Side-chain swaps in a minibinder for an Acidocella surface antigen protein

The target is a surface antigen domain-containing protein from Acidocella aminolytica, and the sequence used here may be just one domain of it.

Target sequence: MSGIPTGVMTSGDWSAFQAAAQKLLGEMPSTLGQHQDWKGPSGASGTLTIERIYEKDDMPCRTLGSVFNTKTNPGTYQYKLNMCRDSKGEWKILS

The starting minibinder, 65 residues long: GPPIFTHMDRPVEYIFRPPRPGRPAELILRVGDQEARVPLPTPGKTQDLAPAPARLRRLIEEAEQ

Predicted complex (target, then binder):
Amino acid sequence: MSGIPTGVMTSGDWSAFQAAAQKLLGEMPSTLGQHQDWKGPSGASGTLTIERIYEKDDMPCRTLGSVFNTKTNPGTYQYKLNMCRDSKGEWKILS
Amino acid sequence: GPPIFTHMDRPVEYIFRPPRPGRPAELILRVGDQEARVPLPTPGKTQDLAPAPARLRRLIEEAEQ
């Protein structure tokens, strides 16, 4: 069961999303409401926003709000996720 | 190196699955052979993804035992 179908979001769109997140999380100092737009080659687009700045287990953490559109589905999808930066400087999804 | 997000020191793939009859849109987080699916509610409501990384951690730990 490898290879989940991508639907209206391709690997290139994914790369654009990830690059936006890395750029946003790499800007220092972080501020609430700081955002980064992205646009993928298949027409998907979105905005990532820092909605919360906090610490957990001695790691700097952020809540990212994500809004995105796809080319073929009207409307905007929204989700949030929490990420923390580890001691090597890599941002990890908080579980 | 390429921009990646990681979970448990492994790359995370995000996959959007559009809505289908009887199925809401989903966001899927995949690490290796394990995945967690999160329904995305009607546009305009924010979905908290926090349960998906926790489920992925459990699935990965069980597979590696």

The site spans a target helix bearing W14, F17 and Q18, strands bearing F68, Y77 to L81, M83, K92 and I93, and nearby loop residues such as V8, M9 and S95. In the starting design, binder residues T6, Q47 and L49 form backbone hydrogen bonds with these strands, while the binder's F5, Y14 and F16 rest against largely nonpolar side chains.

All the structures and changes in binding described here come from computation, and none has been measured. Each candidate is made from the best design so far, called the parent, and compared with it.

1. What does Y14F do in the binder's first strand? Result: it is predicted to improve binding. Like the tyrosine, the phenylalanine lies against target W14 and makes a backbone hydrogen bond to it, but it also reaches target F17 and I93. Removing the hydroxyl probably lets the ring settle among these nonpolar groups. Elsewhere, binder T6 and G44 gain backbone hydrogen bonds, while binder D9 loses its salt bridge to target K92. This candidate becomes the parent.

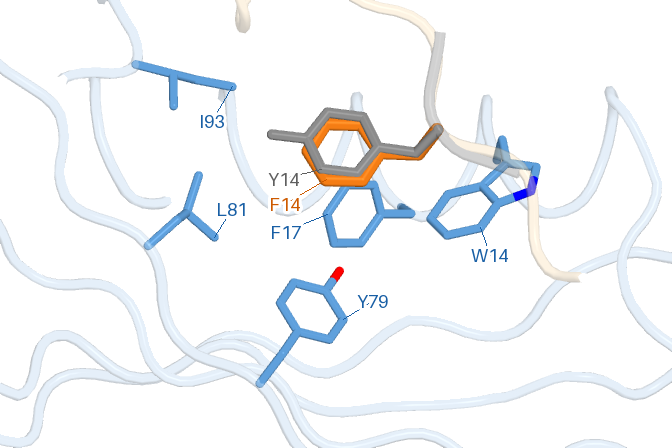
Y14F, with the old side chain in gray, the new one in orange, and target W14, F17, Y79, L81 and I93 in blue. In every panel, a dashed line is a polar contact in that particular model; the text goes by what most predictions agree on, which may be fewer bonds.

2. How does the loop swap D48G fare? Result: predicted affinity falls sharply. The parent's aspartate rests against target K80, between two binder residues that hydrogen-bond to the target's backbone. Glycine removes that side chain and may make the segment too flexible, but the candidate cannot be placed reliably on the target, so the cause is uncertain. D48 stays.

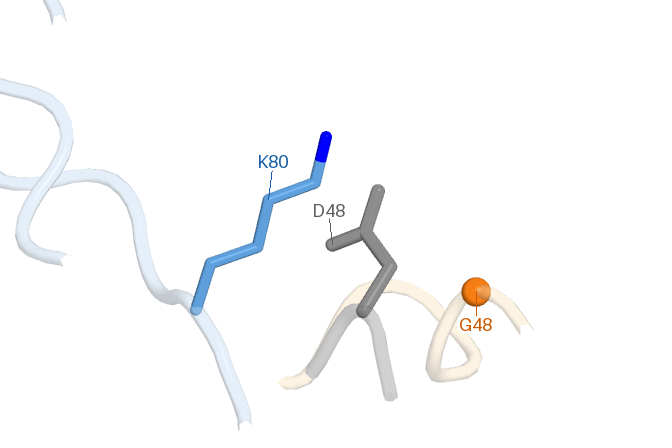
D48G beside target K80, with the candidate overlaid on the parent's pose.

3. What about Q47V, one position earlier? Result: the swap is expected to enhance affinity. Glutamine and valine make the same backbone hydrogen bonds with target Q78 and K80. Valine's branched side chain favors an extended backbone, so it may hold this loop in a shape suited to pairing with the target strand. Binder R57 also gains a hydrogen bond to target S95, while binder T6 loses one to target W91. V47 is carried forward.

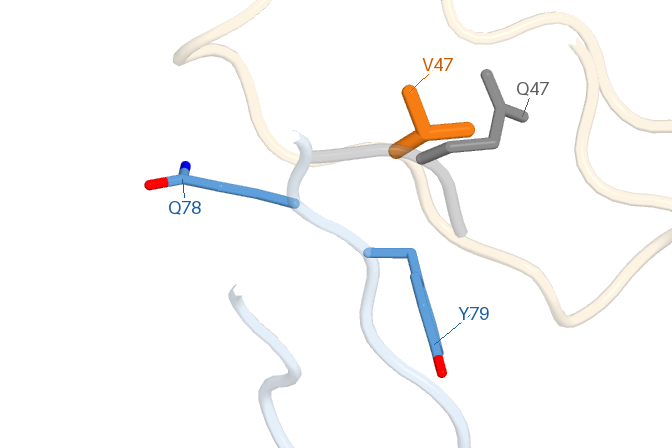
Q47V alongside target Q78 and Y79.

4. What happens with P53L in the binder's helix? Result: predicted affinity rises. Proline touches target I93, L94 and S95, and leucine keeps only I93 and S95. Binder F16 gains contact with target M9, and binder L49 stops leaning on target K80. These contacts offer no clear explanation, though leucine may suit the helix better or fit more snugly against the target's isoleucine. The parent now includes L53.

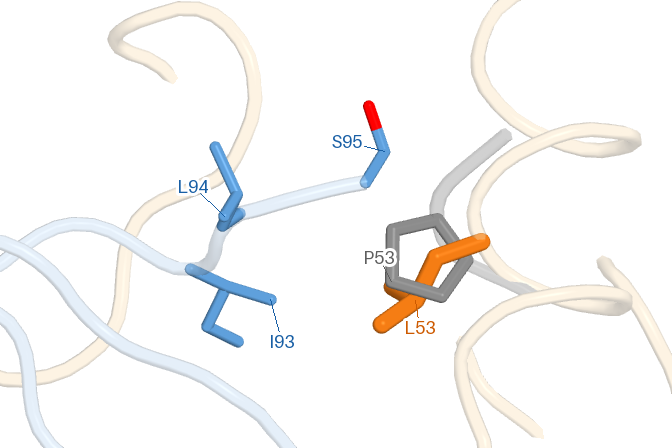
P53L next to target I93, L94 and S95.

5. Does I15Y, in the first strand, change anything? Result: predicted binding stays about the same. In the current parent, the isoleucine only grazes target W14. Tyrosine reaches target I4, and binder F5 gains a backbone hydrogen bond to target Q18. Extra contacts, then, need not add up to a better design. The parent keeps I15.

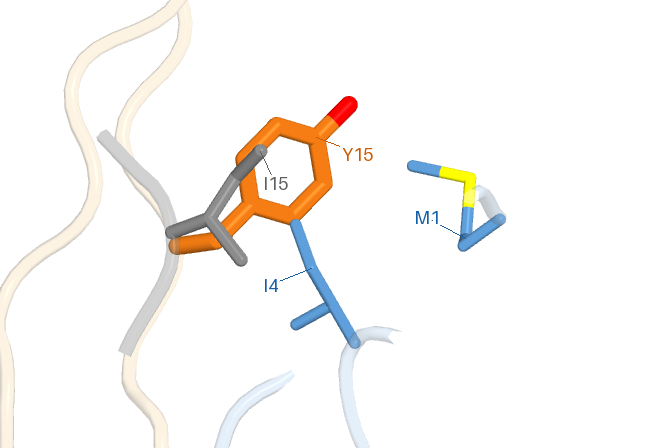
I15Y with target M1 and I4.

6. What comes of K45R, which exchanges one positive loop residue for another? Result: the predicted effect is neutral. Lysine and arginine both make only glancing contact with target Q78, so arginine's broader charged group appears to have little to engage. The swap is not kept.

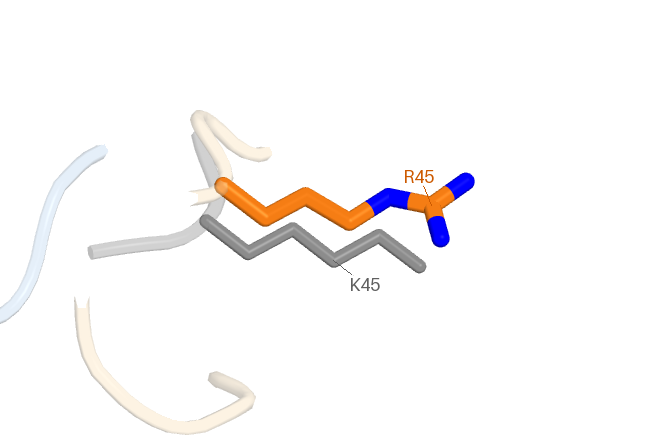
K45R, with no target residue near enough to be drawn.

7. And if K45Q removes that charge? Result: predicted affinity is essentially unchanged. Glutamine skims target Q78 just as lysine does, and a new contact between binder P19 and target N73 brings no evident benefit. Taken with the arginine candidate, this suggests that charge matters little at binder position 45. The lysine remains.

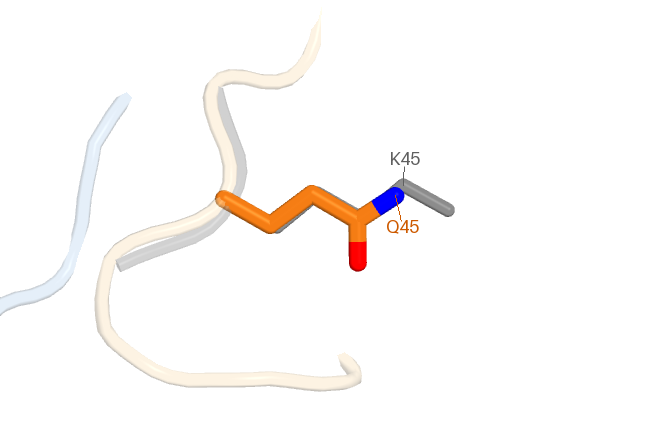
K45Q, with no target residue within drawing range.

8. How does I15A play out in the first strand? Result: the predicted effect is positive. Alanine, like isoleucine, hardly meets target W14, and the gains appear at other positions. Binder H7 forms a hydrogen bond to the backbone of target I93, and binder F14 regains contact with target F17. Since bulky tyrosine makes no difference here, a small side chain may be what lets the neighbors settle. A15 joins the parent.

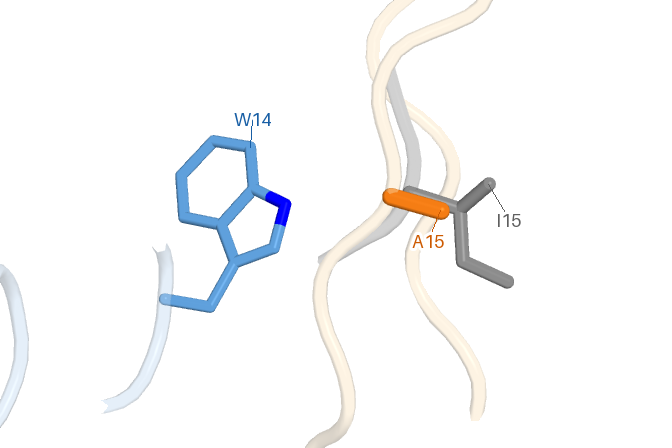
I15A near target W14.

9. What do the loop swaps F5M and H7F do together? Result: the pair is predicted to improve binding. Methionine keeps the contacts of binder F5 with target Q18, M83 and I93, trades target A21 for F17, and adds a backbone hydrogen bond to Q18. At binder position 7, phenylalanine replaces histidine's hydrogen bond to target I93 with packing against that residue, and still touches target S95. Binder P3 also gains target A19 and Q22, though binder I4 and F14 lose target Q18 and Y79, respectively. A better nonpolar fit is plausible, but this comparison cannot divide the credit. Both swaps are kept.

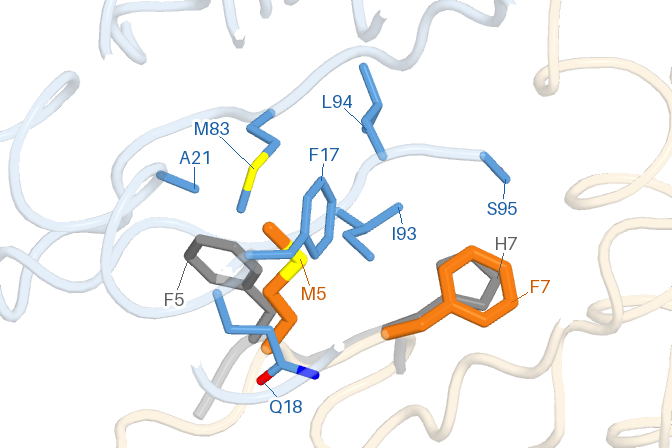
F5M and H7F among target residues including F17, Q18, M83, I93 and S95.

10. What happens when F14Y restores the original tyrosine? Result: predicted affinity falls. The ring still lies against target W14, but the backbone hydrogen bond to it is gone, as are the contacts with target F17 and I93. Binder V12 picks up a hydrogen bond to W14, while binder L27, T42 and G44 lose interactions. As the first candidate suggests, a hydroxyl seems to fit poorly in this nonpolar spot. F14 stays.

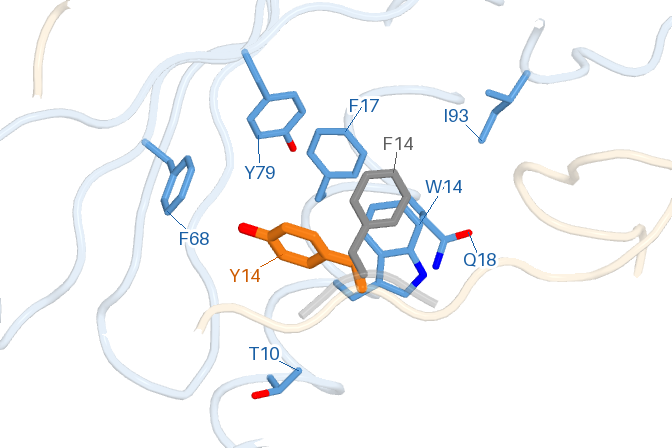
F14Y amid target residues including W14, F17, Y79 and I93.

11. Does A50S, which adds a hydroxyl to the binder's helix, matter? Result: no real change in affinity is expected. Alanine scarcely reaches target S95, whereas serine forms a hydrogen bond to target N82. That bond may simply replace ones that both groups would otherwise make with water. The parent retains A50.

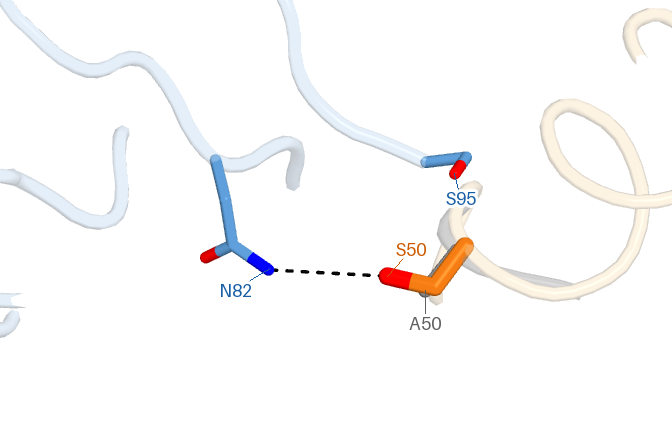
A50S with target N82 and S95.

12. What is the effect of L27Y in the second strand? Result: it is predicted to impair binding. Leucine contacts target W14 and Y79. Tyrosine keeps Y79, hydrogen-bonds to it and reaches target F68, but lets go of W14. Although binder M5, V12 and E13 pick up W14, binder F14 loses target F17 and binder T42 loses target Y77. The larger, more polar side chain probably disturbs the surrounding fit. L27 is retained.

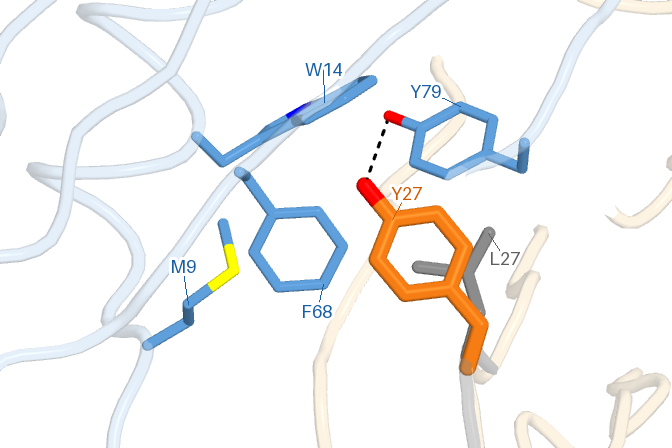
L27Y among target M9, W14, F68 and Y79.

13. How do A15L in the first strand and L53V in the helix combine? Result: together they are expected to reduce affinity. Leucine at binder position 15 has as little contact with target W14 as alanine does, while the shorter valine at position 53 keeps target I93 but loses S95. Binder P3 comes away from target A19 and Q22, and binder D9 ends up near target D86, another negative charge. Either swap could be responsible, and neither is kept.

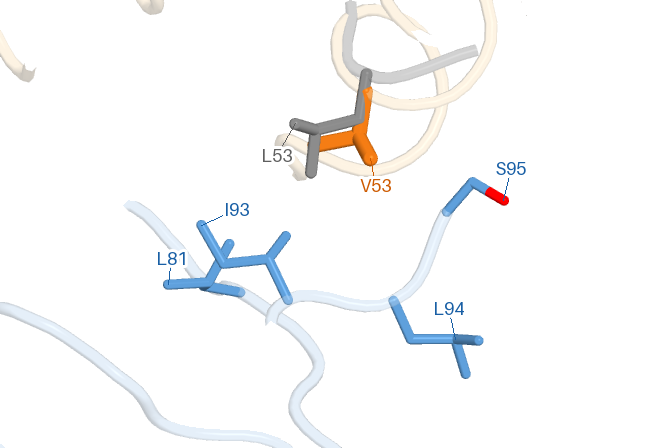
L53V beside target L81, I93, L94 and S95.

14. What does a positive charge in the helix do, by way of A54K? Result: predicted affinity holds steady. Lysine extends far enough to lie against target S95, which alanine only brushes. Touching a small polar residue at the end of the target chain probably offers little to such a flexible side chain. A54 stays.

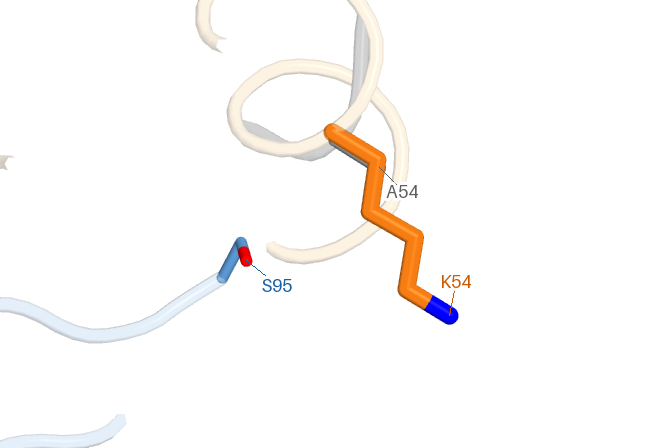
A54K next to target S95.

15. How does T6L fare in the loop between binder M5 and F7? Result: predicted binding is much like the parent's. Both threonine and leucine make the backbone hydrogen bond with target I93. Leucine adds contact with target K92, and binder F14 regains target Y79. The position seems to contribute mainly through its backbone, and the parent keeps T6.

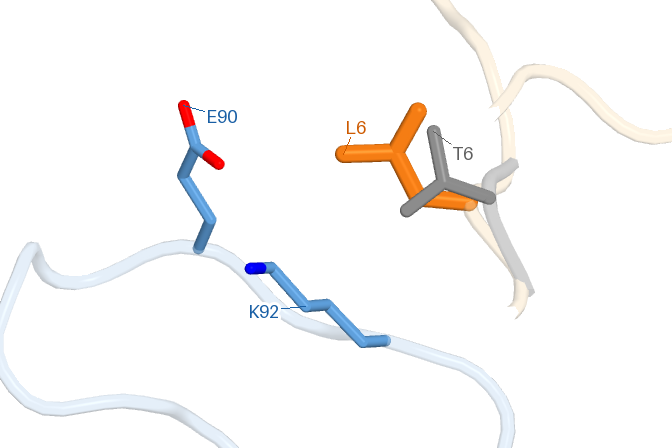
T6L with target E90 and K92.

16. What if F7H brings back the histidine while binder M5 remains? Result: the predicted effect is strongly negative. The parent's phenylalanine covers target I93 and S95, but no trustworthy bound arrangement emerges for this candidate, so its contacts are unknown. Earlier parents tolerate H7 alongside binder F5, which suggests that the two positions are coupled: with methionine at 5, the loop appears to depend on the nonpolar ring at 7. F7 is kept.

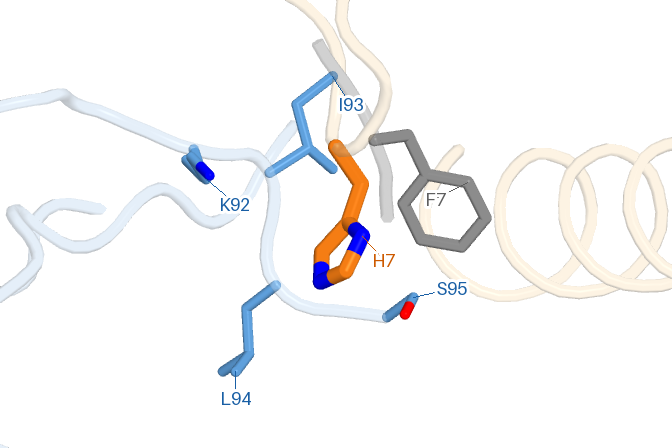
F7H near target K92, I93, L94 and S95.

17. What follows from F14L, which puts a branched side chain in place of the ring? Result: affinity is predicted to drop. Leucine touches target W14 and Y79, but loses target F17 and I93 and the backbone hydrogen bond to W14. Binder M5, V12 and F16 gain interactions, while the contacts of binder F16, L27 and T42 with target M9, W14 and Y77, respectively, disappear. Being nonpolar is apparently not enough here, and the reach and flat shape of phenylalanine probably matter. The parent is unchanged.

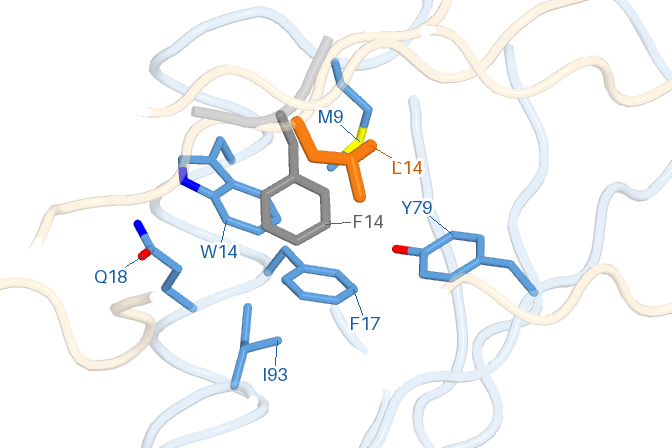
F14L amid target residues including W14, F17, Y79 and I93.

The best design overall is candidate 9, which carries F5M, H7F, Y14F, I15A, Q47V and P53L. It is predicted to bind far better than the starting design, and its interface is modelled with confidence.

Final sequence: GPPIMTFMDRPVEFAFRPPRPGRPAELILRVGDQEARVPLPTPGKTVDLAPALARLRRLIEEAEQ

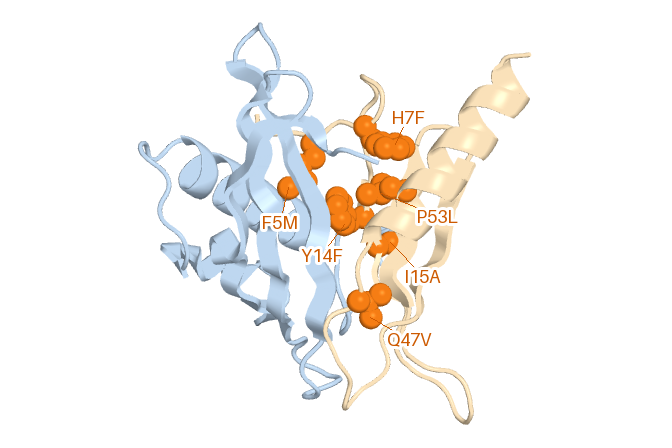
The whole final complex, with the target in pale blue, the binder in pale orange and the side chains that differ from the start as orange spheres.

Against this target, the predictions favor well-fitted nonpolar side chains around target W14, F17 and I93. Binder position 14 does best with phenylalanine, which touches all three, ahead of both tyrosine and leucine. Binder M5 and F7 are favored as a pair, and they converge on target I93 together with binder L53. At binder position 27, leucine bridges target W14 and Y79 and is preferred to tyrosine. Binder F16 and L40 cover target F68 and Y77, and binder D9 again pairs with target K92 in the final design, though no swap tests these three positions.

The predictions also favor preserving the backbone pairing of binder T6 with target I93, and of binder V47 and L49 with the strand bearing target Q78 and K80. In the binder, valine is preferred to glutamine at 47 and a small alanine is favored at 15, while the swaps tried at 6, 45, 50 and 54 make little difference. The choices to avoid most are glycine at 48 and histidine at 7 alongside M5, followed by tyrosine at 14 or 27, leucine at 14, and the combination of L15 with V53.